# Reading a nanobody interface on a DUF3006 protein

A glutamate stood out from a helix at the center of this site, with a lysine one turn away and leucines close by. The target was a DUF3006 domain-containing protein from Mesorhizobium, and the binder was a 120-residue nanobody.

Target sequence: MEHRHAIRRINDGLWEVYDIDDGRVVFADGVALTNLRDDEALDALELLKGGFLVPSSAPKPADSSLEDTLRSTIRKMKN

Starting nanobody: DVQLVESGGGLVQPGGSLRLSCAASGDISSINAMGWYRQAPGKQRELVATILGSGRTYYADSVKGRFTISRDNAKNTVYLQMNSLRPEDTAVYYCNADILGPRGDLYEYWGQGTLVTVSS

Co-folded model of the target and the binder:
Amino acid sequence: MEHRHAIRRINDGLWEVYDIDDGRVVFADGVALTNLRDDEALDALELLKGGFLVPSSAPKPADSSLEDTLRSTIRKMKN
Amino acid sequence: DVQLVESGGGLVQPGGSLRLSCAASGDISSINAMGWYRQAPGKQRELVATILGSGRTYYADSVKGRFTISRDNAKNTVYLQMNSLRPEDTAVYYCNADILGPRGDLYEYWGQGTLVTVSS
């Protein structure tokens, strides 16, 4: 698990996690790690490093609800 | 550069408690997370607890409910309160800090380690 991940800003207030080697947005549980608040992106980056979030393949194009599920999952990991 | 200095390790009987400290110094403004790892002889280093910049905490299942990580932002110090210690908690405990680099990736810094021995 030594893939290099990083965060980058996509617009005002929104961030994404990407793979440095290929420049592509990282997916976890089939959901793109994009359109995140800065705190969510930083948390996702740390969770990837720690193995609590595991990179996955991109989802099928028709399943937009996975983004909302991932945001809920990240928020449920708070204290 | 960031320096991490651990303290608080020692010998304790089963059921006892210890509090580990890790003070960060140097270029600390970019620290995104701090945490504790441990390595017992013949085993791989494992995550024990981490505290994120958001304040969110994570624990290994083996220590959940017994160990508590906390942070004193004024001192740039992270603590690991270890209660109900067991012989299997015997290990060298390492402080770890993640720094957000200018390209948005994480760099790690490690302390020297502090030995915790739990023995009757």
């Amino acid at each position: 698990m030594e893939h290099r991940h990083a965060i980058r800003r996509i617009n005002d207030g929104l961030w994404e996690v990407y793979d440095i080697d290929d420049g592509r947005v990282v997916f976890a549980d089939g959901v793109a790690l994009t359109n995140l608040r800065d705190d969510e992106a930083l948390d996702a980056l740390e969770l990837l490093k720690g193995g609590f979030l595991v990179p996955s393949s991109a989802p099928k194009p028709a399943d937009s609800s996975l983004e909302d599920t991932l945001r809920s999952t990240i928020r449920k990991m708070k204290n | 550069d960031v320096q991490l200095v651990e303290s608080g390790g020692g010998l304790v009987q089963p059921g006892g408690s210890l509090r580990l400290s890790c003070a960060a110094s140097g270029d600390i403004s970019s620290i995104n997370a701090m945490g504790w790892y441990r390595q017992a002889p013949g085993k791989q280093r494992e995550l024990v607890a981490t505290i994120l910049g958001s304040g969110r905490t994570y624990y290994a299942d083996s220590v959940k409910g017994r160990f508590t990580i906390s942070r004193d932002n004024a001192k740039n110090t992270v603590y690991l309160q270890m209660n109900s210690l067991r012989p299997e908690d015997t290990a060298v405990y390492y402080c770890n800090a993640d720094i957000l680099g200018p390209r948005g990736d994480l760099y790690e810094y490690w302390g020297q380690g502090t030995l915790v021995t739990v023995s009757s």

All structures and outcomes here were computed, and no affinity was measured. Numbering runs sequentially along each chain, without an antibody scheme.

In the starting model, the nanobody's CDR1 and CDR3 flanked that glutamate, E46, and CDR3 also reached the lysine, K49, and a strand carrying target I7. CDR2 lay against target D43, L47, F52, M77 and K78. Each mutant was built on and compared with the incumbent, the best design up to that point.

## 1. R56→K/Y58→F

This CDR2 pair was predicted to diminish binding sharply. R56 had hydrogen-bonded to the backbone of target K76, M77 and K78, while Y58 rested on target L47, F52 and M77. The mutant could not be placed reliably. Lysine offers fewer hydrogen-bond donors and phenylalanine lacks the hydroxyl, so either could have mattered.

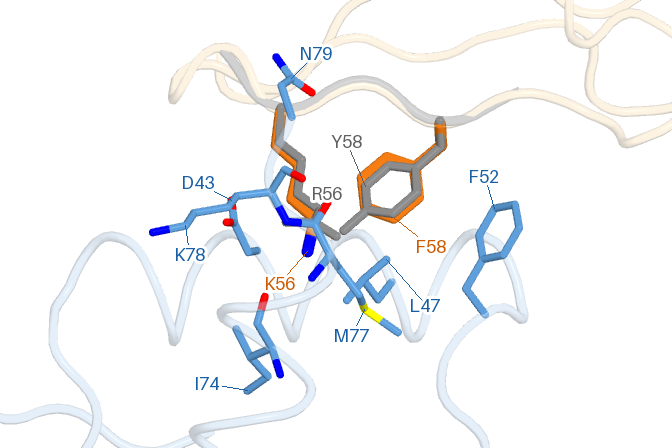
R56→K/Y58→F overlaid on the earlier pose, with old side chains gray, new ones orange, and target residues including F52, M77 and K78 blue. Throughout, dashed lines are the polar contacts of just the one model drawn; the text goes by what most predictions agree on, which may be fewer bonds.

## 2. G104→V/L106→D

With these CDR3 changes, the nanobody was expected to be a far weaker binder. G104 had made a backbone-to-backbone hydrogen bond with target I7, and L106 had covered target L45, E46 and K49. No dependable pose emerged. Valine may have crowded the strand, or aspartate may have been repelled by E46.

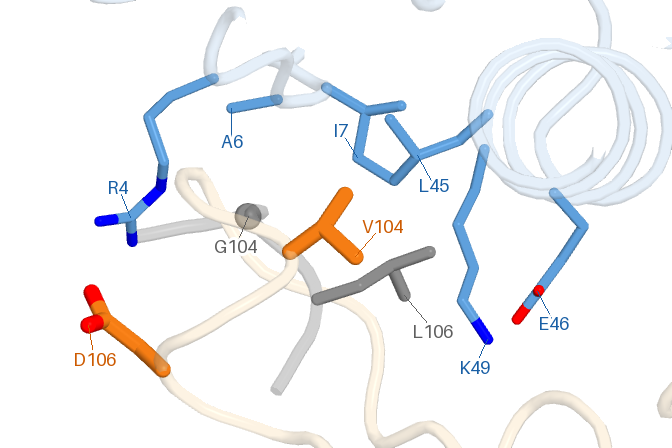
G104→V/L106→D overlaid on the earlier pose beside target I7, L45, E46 and K49.

## 3. R56→Q

Glutamine at CDR2 position 56 was predicted to diminish binding. The nanobody adopted another pose, in which Q56 had no lasting contact with the target. Shorter and uncharged, it probably could not replace arginine's bonds to the backbone around target M77.

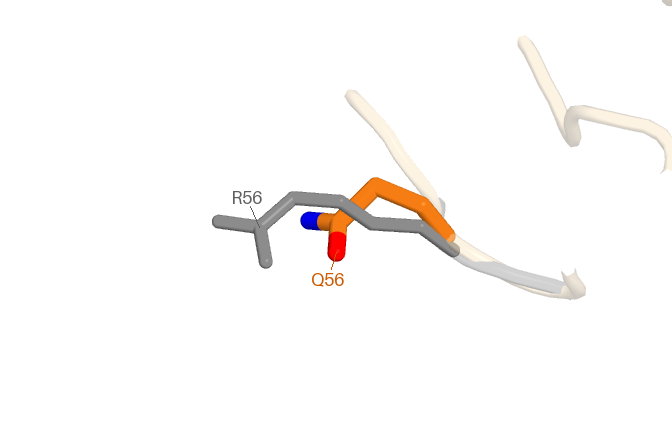
R56→Q with the old binder overlaid on the new pose and no target residue near enough to draw.

## 4. D98→N/D105→G

Removing two CDR3 acids was predicted to diminish binding greatly. D98 had formed a salt bridge with target K49, despite sitting near the like-charged E46. D105 had paired with target R4 and touched A6 and I20. Both salt bridges were forfeited and the pose became uncertain, with neither change tested apart here.

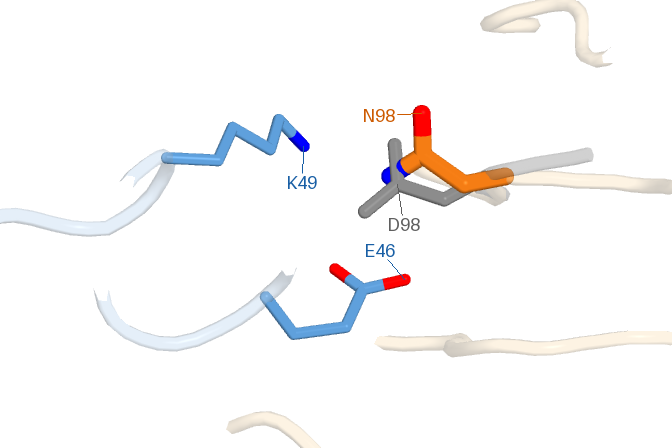
D98→N overlaid on the earlier pose beside target E46 and K49.

## 5. L52→I/Y58→Q

A much weaker binder was expected from this CDR2 pair. L52 had lain against target D43 and E46, and the Y58 ring against target L47, F52 and M77. The mutant found no convincing placement. Glutamine would cover that hydrophobic patch poorly, though isoleucine could also have been responsible.

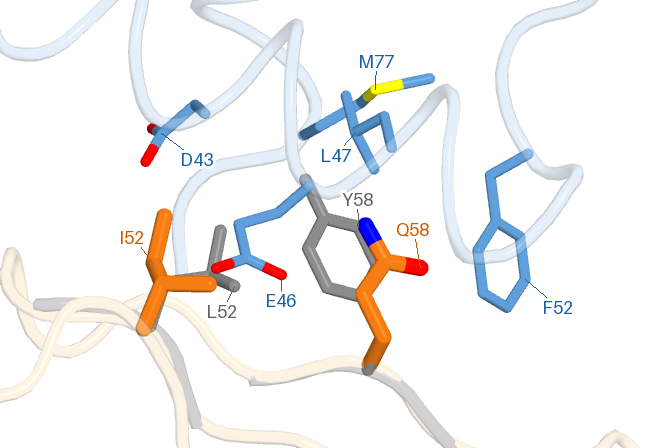
L52→I/Y58→Q overlaid on the earlier pose beside target D43, E46, L47, F52 and M77.

## 6. D98→E/D105→R

Predicted binding fell steeply with these CDR3 changes. No reliable pose remained to show the former salt bridges to target K49 and R4. A longer acid at 98 might have pressed closer to target E46, while arginine at 105 would have faced a like charge in R4.

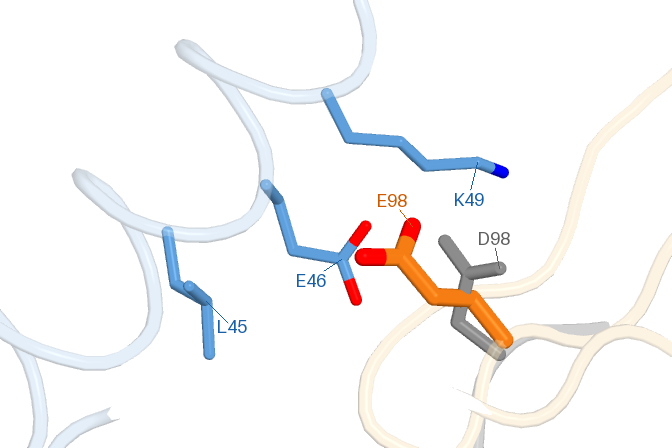
D98→E overlaid on the earlier pose beside target L45, E46 and K49.

## 7. L100→E

This single CDR3 change was predicted to diminish binding severely. Leucine had nestled between target I7 and L42, linking strand and helix, and the glutamate mutant had no trustworthy pose. Burying a charge between two hydrophobic side chains was the likely cost.

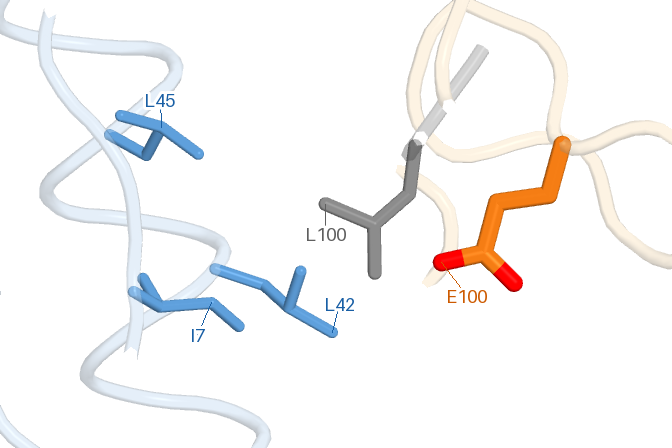
L100→E overlaid on the earlier pose beside target I7, L42 and L45.

## 8. R56→E/Y107→E

This mutant, altered in CDR2 and CDR3, was expected to be a weaker binder. Its pose shifted, and E56 kept none of arginine's contacts. Position 107 went from grazing target R4 to grazing F27. The resemblance to R56→Q suggested that losing arginine mattered, though the second change could have contributed.

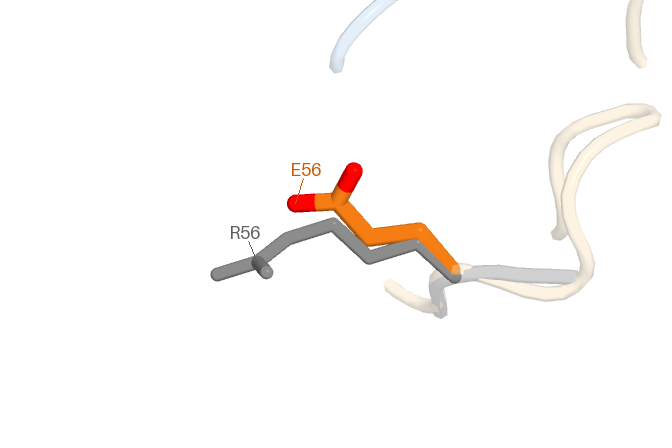
R56→E with the old binder overlaid on the new pose and no target residue within drawing range.

## 9. L52→I

On its own, this CDR2 change was predicted to diminish binding drastically, so it could have sufficed to explain mutant 5. Leucine's fit against target D43 and E46 gave way to an unresolved pose. Isoleucine branches nearer the backbone, suggesting that shape mattered beyond hydrophobicity.

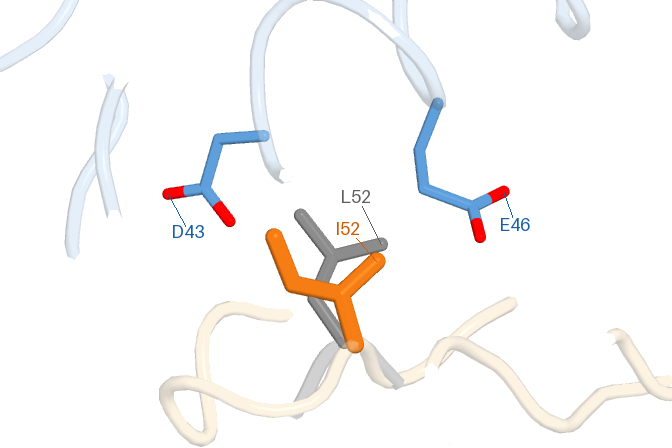
L52→I overlaid on the earlier pose beside target D43 and E46.

## 10. N32→E

Glutamate in CDR1 was expected to make a far weaker binder. N32 had touched target L42 and hydrogen-bonded to E46, whereas the mutant could not be docked with confidence. The change removed a donor and probably set one acid against another.

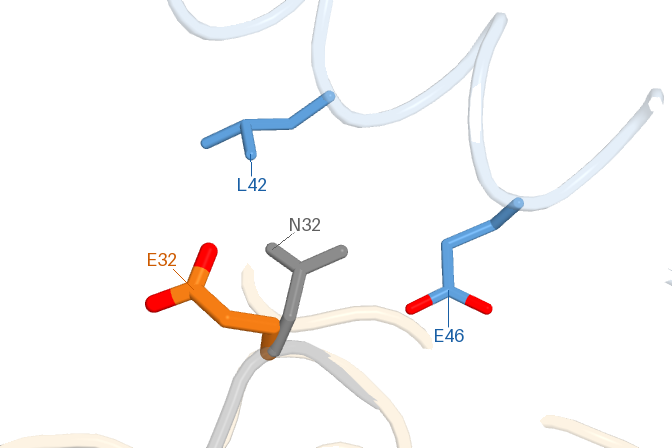
N32→E overlaid on the earlier pose beside target L42 and E46.

## 11. Y58→F/E108→D

Together, these conservative changes in CDR2 and CDR3 were predicted to diminish binding heavily. Y58 had covered the patch around target F52, and E108 had formed a salt bridge with target K49. The new pose was unreliable. Aspartate may have fallen short of the lysine, but the missing hydroxyl was also a candidate.

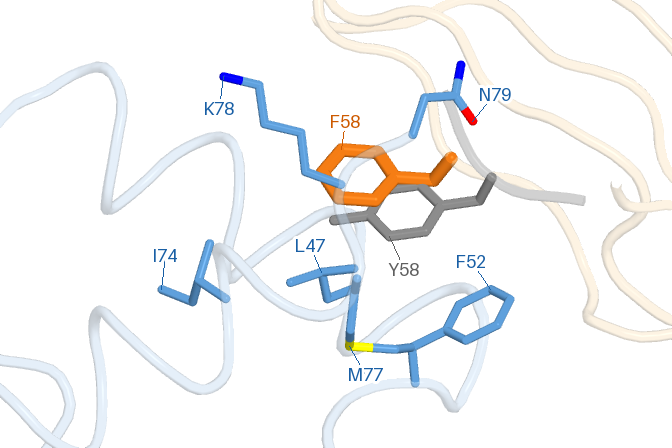
Y58→F near target L47, F52, M77 and K78.

## 12. E108→I

Isoleucine at this CDR3 position was expected to give a much weaker binder. Glutamate had both leaned on target K49 and paired with its charge. No credible pose survived, plausibly because a hydrocarbon side chain cannot form that salt bridge.

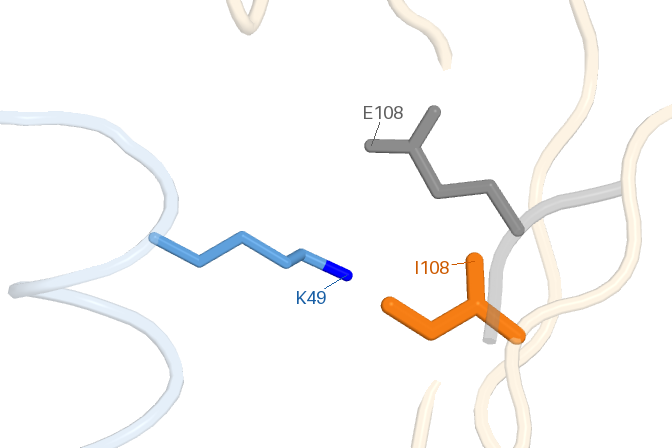
E108→I near target K49.

## 13. R103→I

This CDR3 change was predicted to boost binding. Arginine had only brushed target A6, I7 and Y18, while I103 made a backbone hydrogen bond to Y18. Elsewhere, framework Y37 gained a hydrogen bond to target K49, framework A60 met target F52, and R56 formed a salt bridge with target D39. N32 stopped packing against target E46, as did R56 against M77.

Shedding a long, little-used charged side chain may have let the loop settle, although the contacts did not explain the distant rearrangements. The mutant became the incumbent.

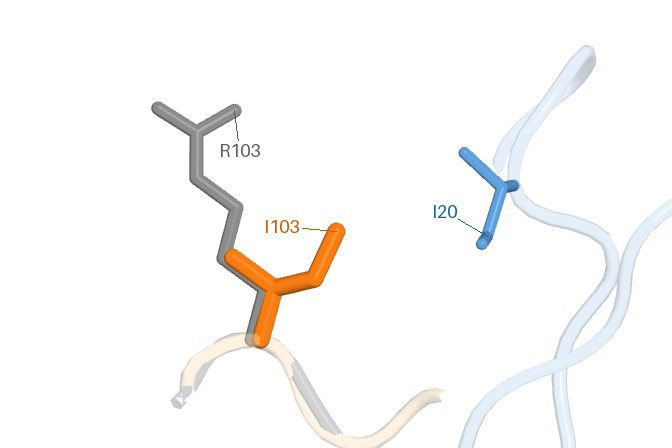
R103→I near target I20.

## 14. D98→S/L106→Q

A stronger binder was expected from this CDR3 pair. S98 replaced aspartate's salt bridge with hydrogen bonds to both target E46 and K49, removing an acid from beside E46. Q106 kept leucine's contacts with target L45 and K49 and added a hydrogen bond to E46. Y58 also gained packing and a hydrogen bond with target D43.

The hydrogen bonds from N32 to target E46 and from I103 to Y18 disappeared, as did E108's packing on K49. Neutral polar groups seemed to suit the adjacent opposite charges, but neither change could be credited alone. Both were carried into the new incumbent.

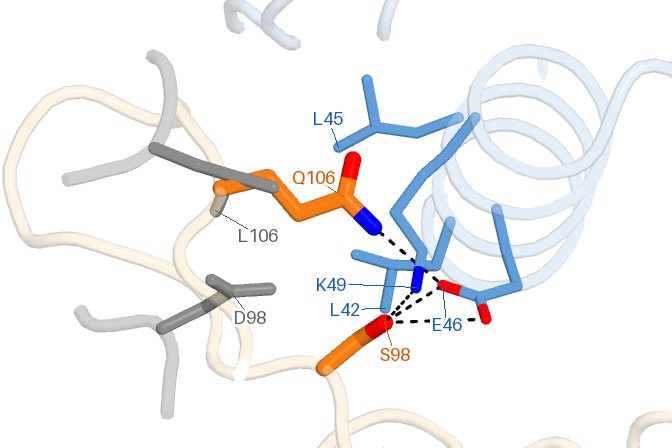
D98→S/L106→Q near target L42, L45, E46 and K49.

## 15. N32→G

Removing this CDR1 side chain was predicted to diminish binding markedly. N32 by now touched only target L42, yet the glycine mutant had no secure pose. That lone contact hardly explained so large a loss, and added loop flexibility may have contributed.

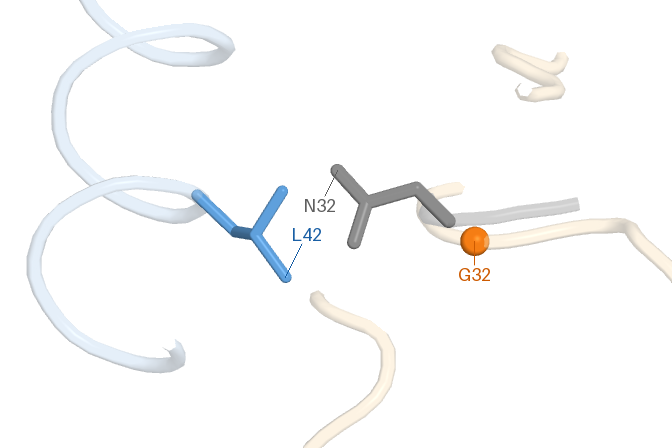
N32→G overlaid on the earlier pose beside target L42.

## 16. Q106→Y

Tyrosine here in CDR3 was expected to yield a far weaker binder. It retained the hydrogen bond to target E46 and the contact with L45, but touched L42 in place of K49. Leucine and glutamine had both lain along K49, so the bulky ring perhaps fitted this stretch of helix less well.

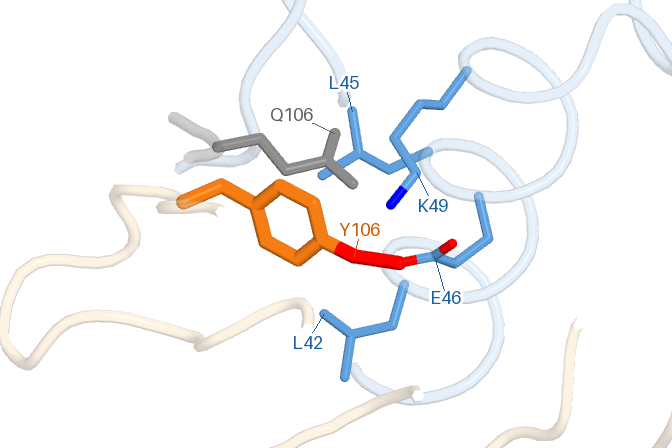
Q106→Y near target L42, L45, E46 and K49.

## 17. G104→A

Adding a methyl group at this CDR3 position was predicted to diminish binding. A104 preserved the backbone hydrogen bond with target I7 and packed against that residue, but L100 lost its own contact with I7. Even a small side chain apparently disturbed the fit.

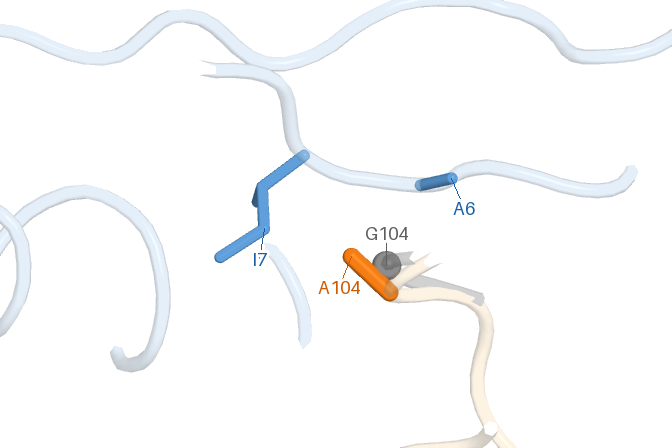
G104→A near target A6 and I7.

## 18. Y58→F

Tested alone, this CDR2 change was predicted to diminish binding substantially. The ring still covered target L47, F52 and M77, but the hydrogen bond to D43 and the packing on D43 and K78 were gone. Framework A60 also left target F52. In this incumbent, the hydroxyl appeared to anchor the ring.

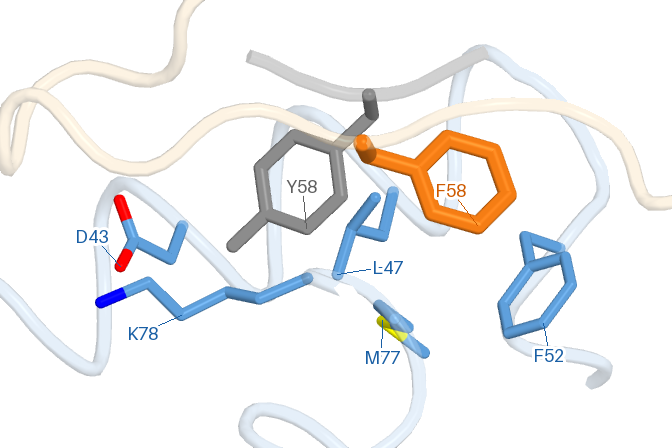
Y58→F near target D43, L47, F52, M77 and K78.

## 19. S98→N

Asparagine at CDR3 position 98 was expected to make a much weaker binder. Serine had bridged target E46 and K49 through hydrogen bonds, and the mutant could not be positioned reliably. Neutrality alone was evidently insufficient. The amide may have lacked the geometry of serine's hydroxyl, as well as the charge that let aspartate pair with K49.

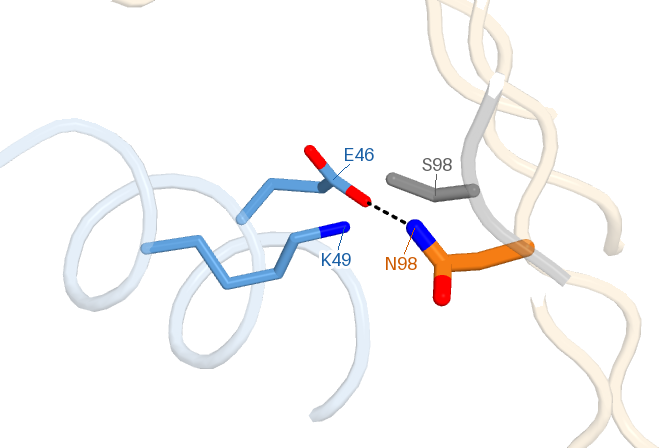
S98→N near target E46 and K49.

## What the target wants from a binder

The best design carried D98→S/R103→I/L106→Q. It had a confidently modelled interface and was expected to be a far stronger binder than the starting nanobody.

Final nanobody: DVQLVESGGGLVQPGGSLRLSCAASGDISSINAMGWYRQAPGKQRELVATILGSGRTYYADSVKGRFTISRDNAKNTVYLQMNSLRPEDTAVYYCNASILGPIGDQYEYWGQGTLVTVSS

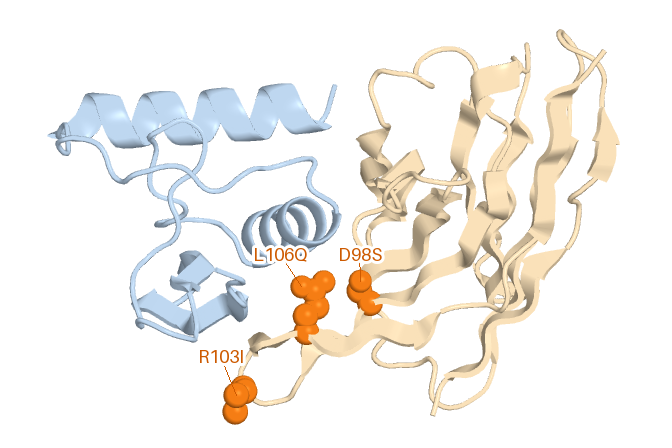
The whole final complex, with the target pale blue, the binder pale orange and the changed side chains as orange spheres.

Around target E46 and K49, the predictions favored binder S98 and Q106 together, neutral side chains able to hydrogen-bond. Target K49 also drew a salt bridge from binder E108 and hydrogen bonds from Y37 and N96. Beside target I7 and L42, the models favored hydrophobic L100, glycine at 104 and asparagine at 32, with isoleucine preferred to arginine at 103.

In CDR2, the predictions favored leucine at 52 against target D43 and E46, and arginine at 56, which ended up paired with target D39 and D43. Position 58 called for tyrosine, with its ring on target L47, F52 and M77 and its hydroxyl available to D43.

The predictions argued against acids at binder positions 32 and 100, glycine at 32, asparagine at 98, a side chain at 104, tyrosine at 106 and loss of the charge at 108. Even the close substitutions L52→I and Y58→F carried large predicted costs.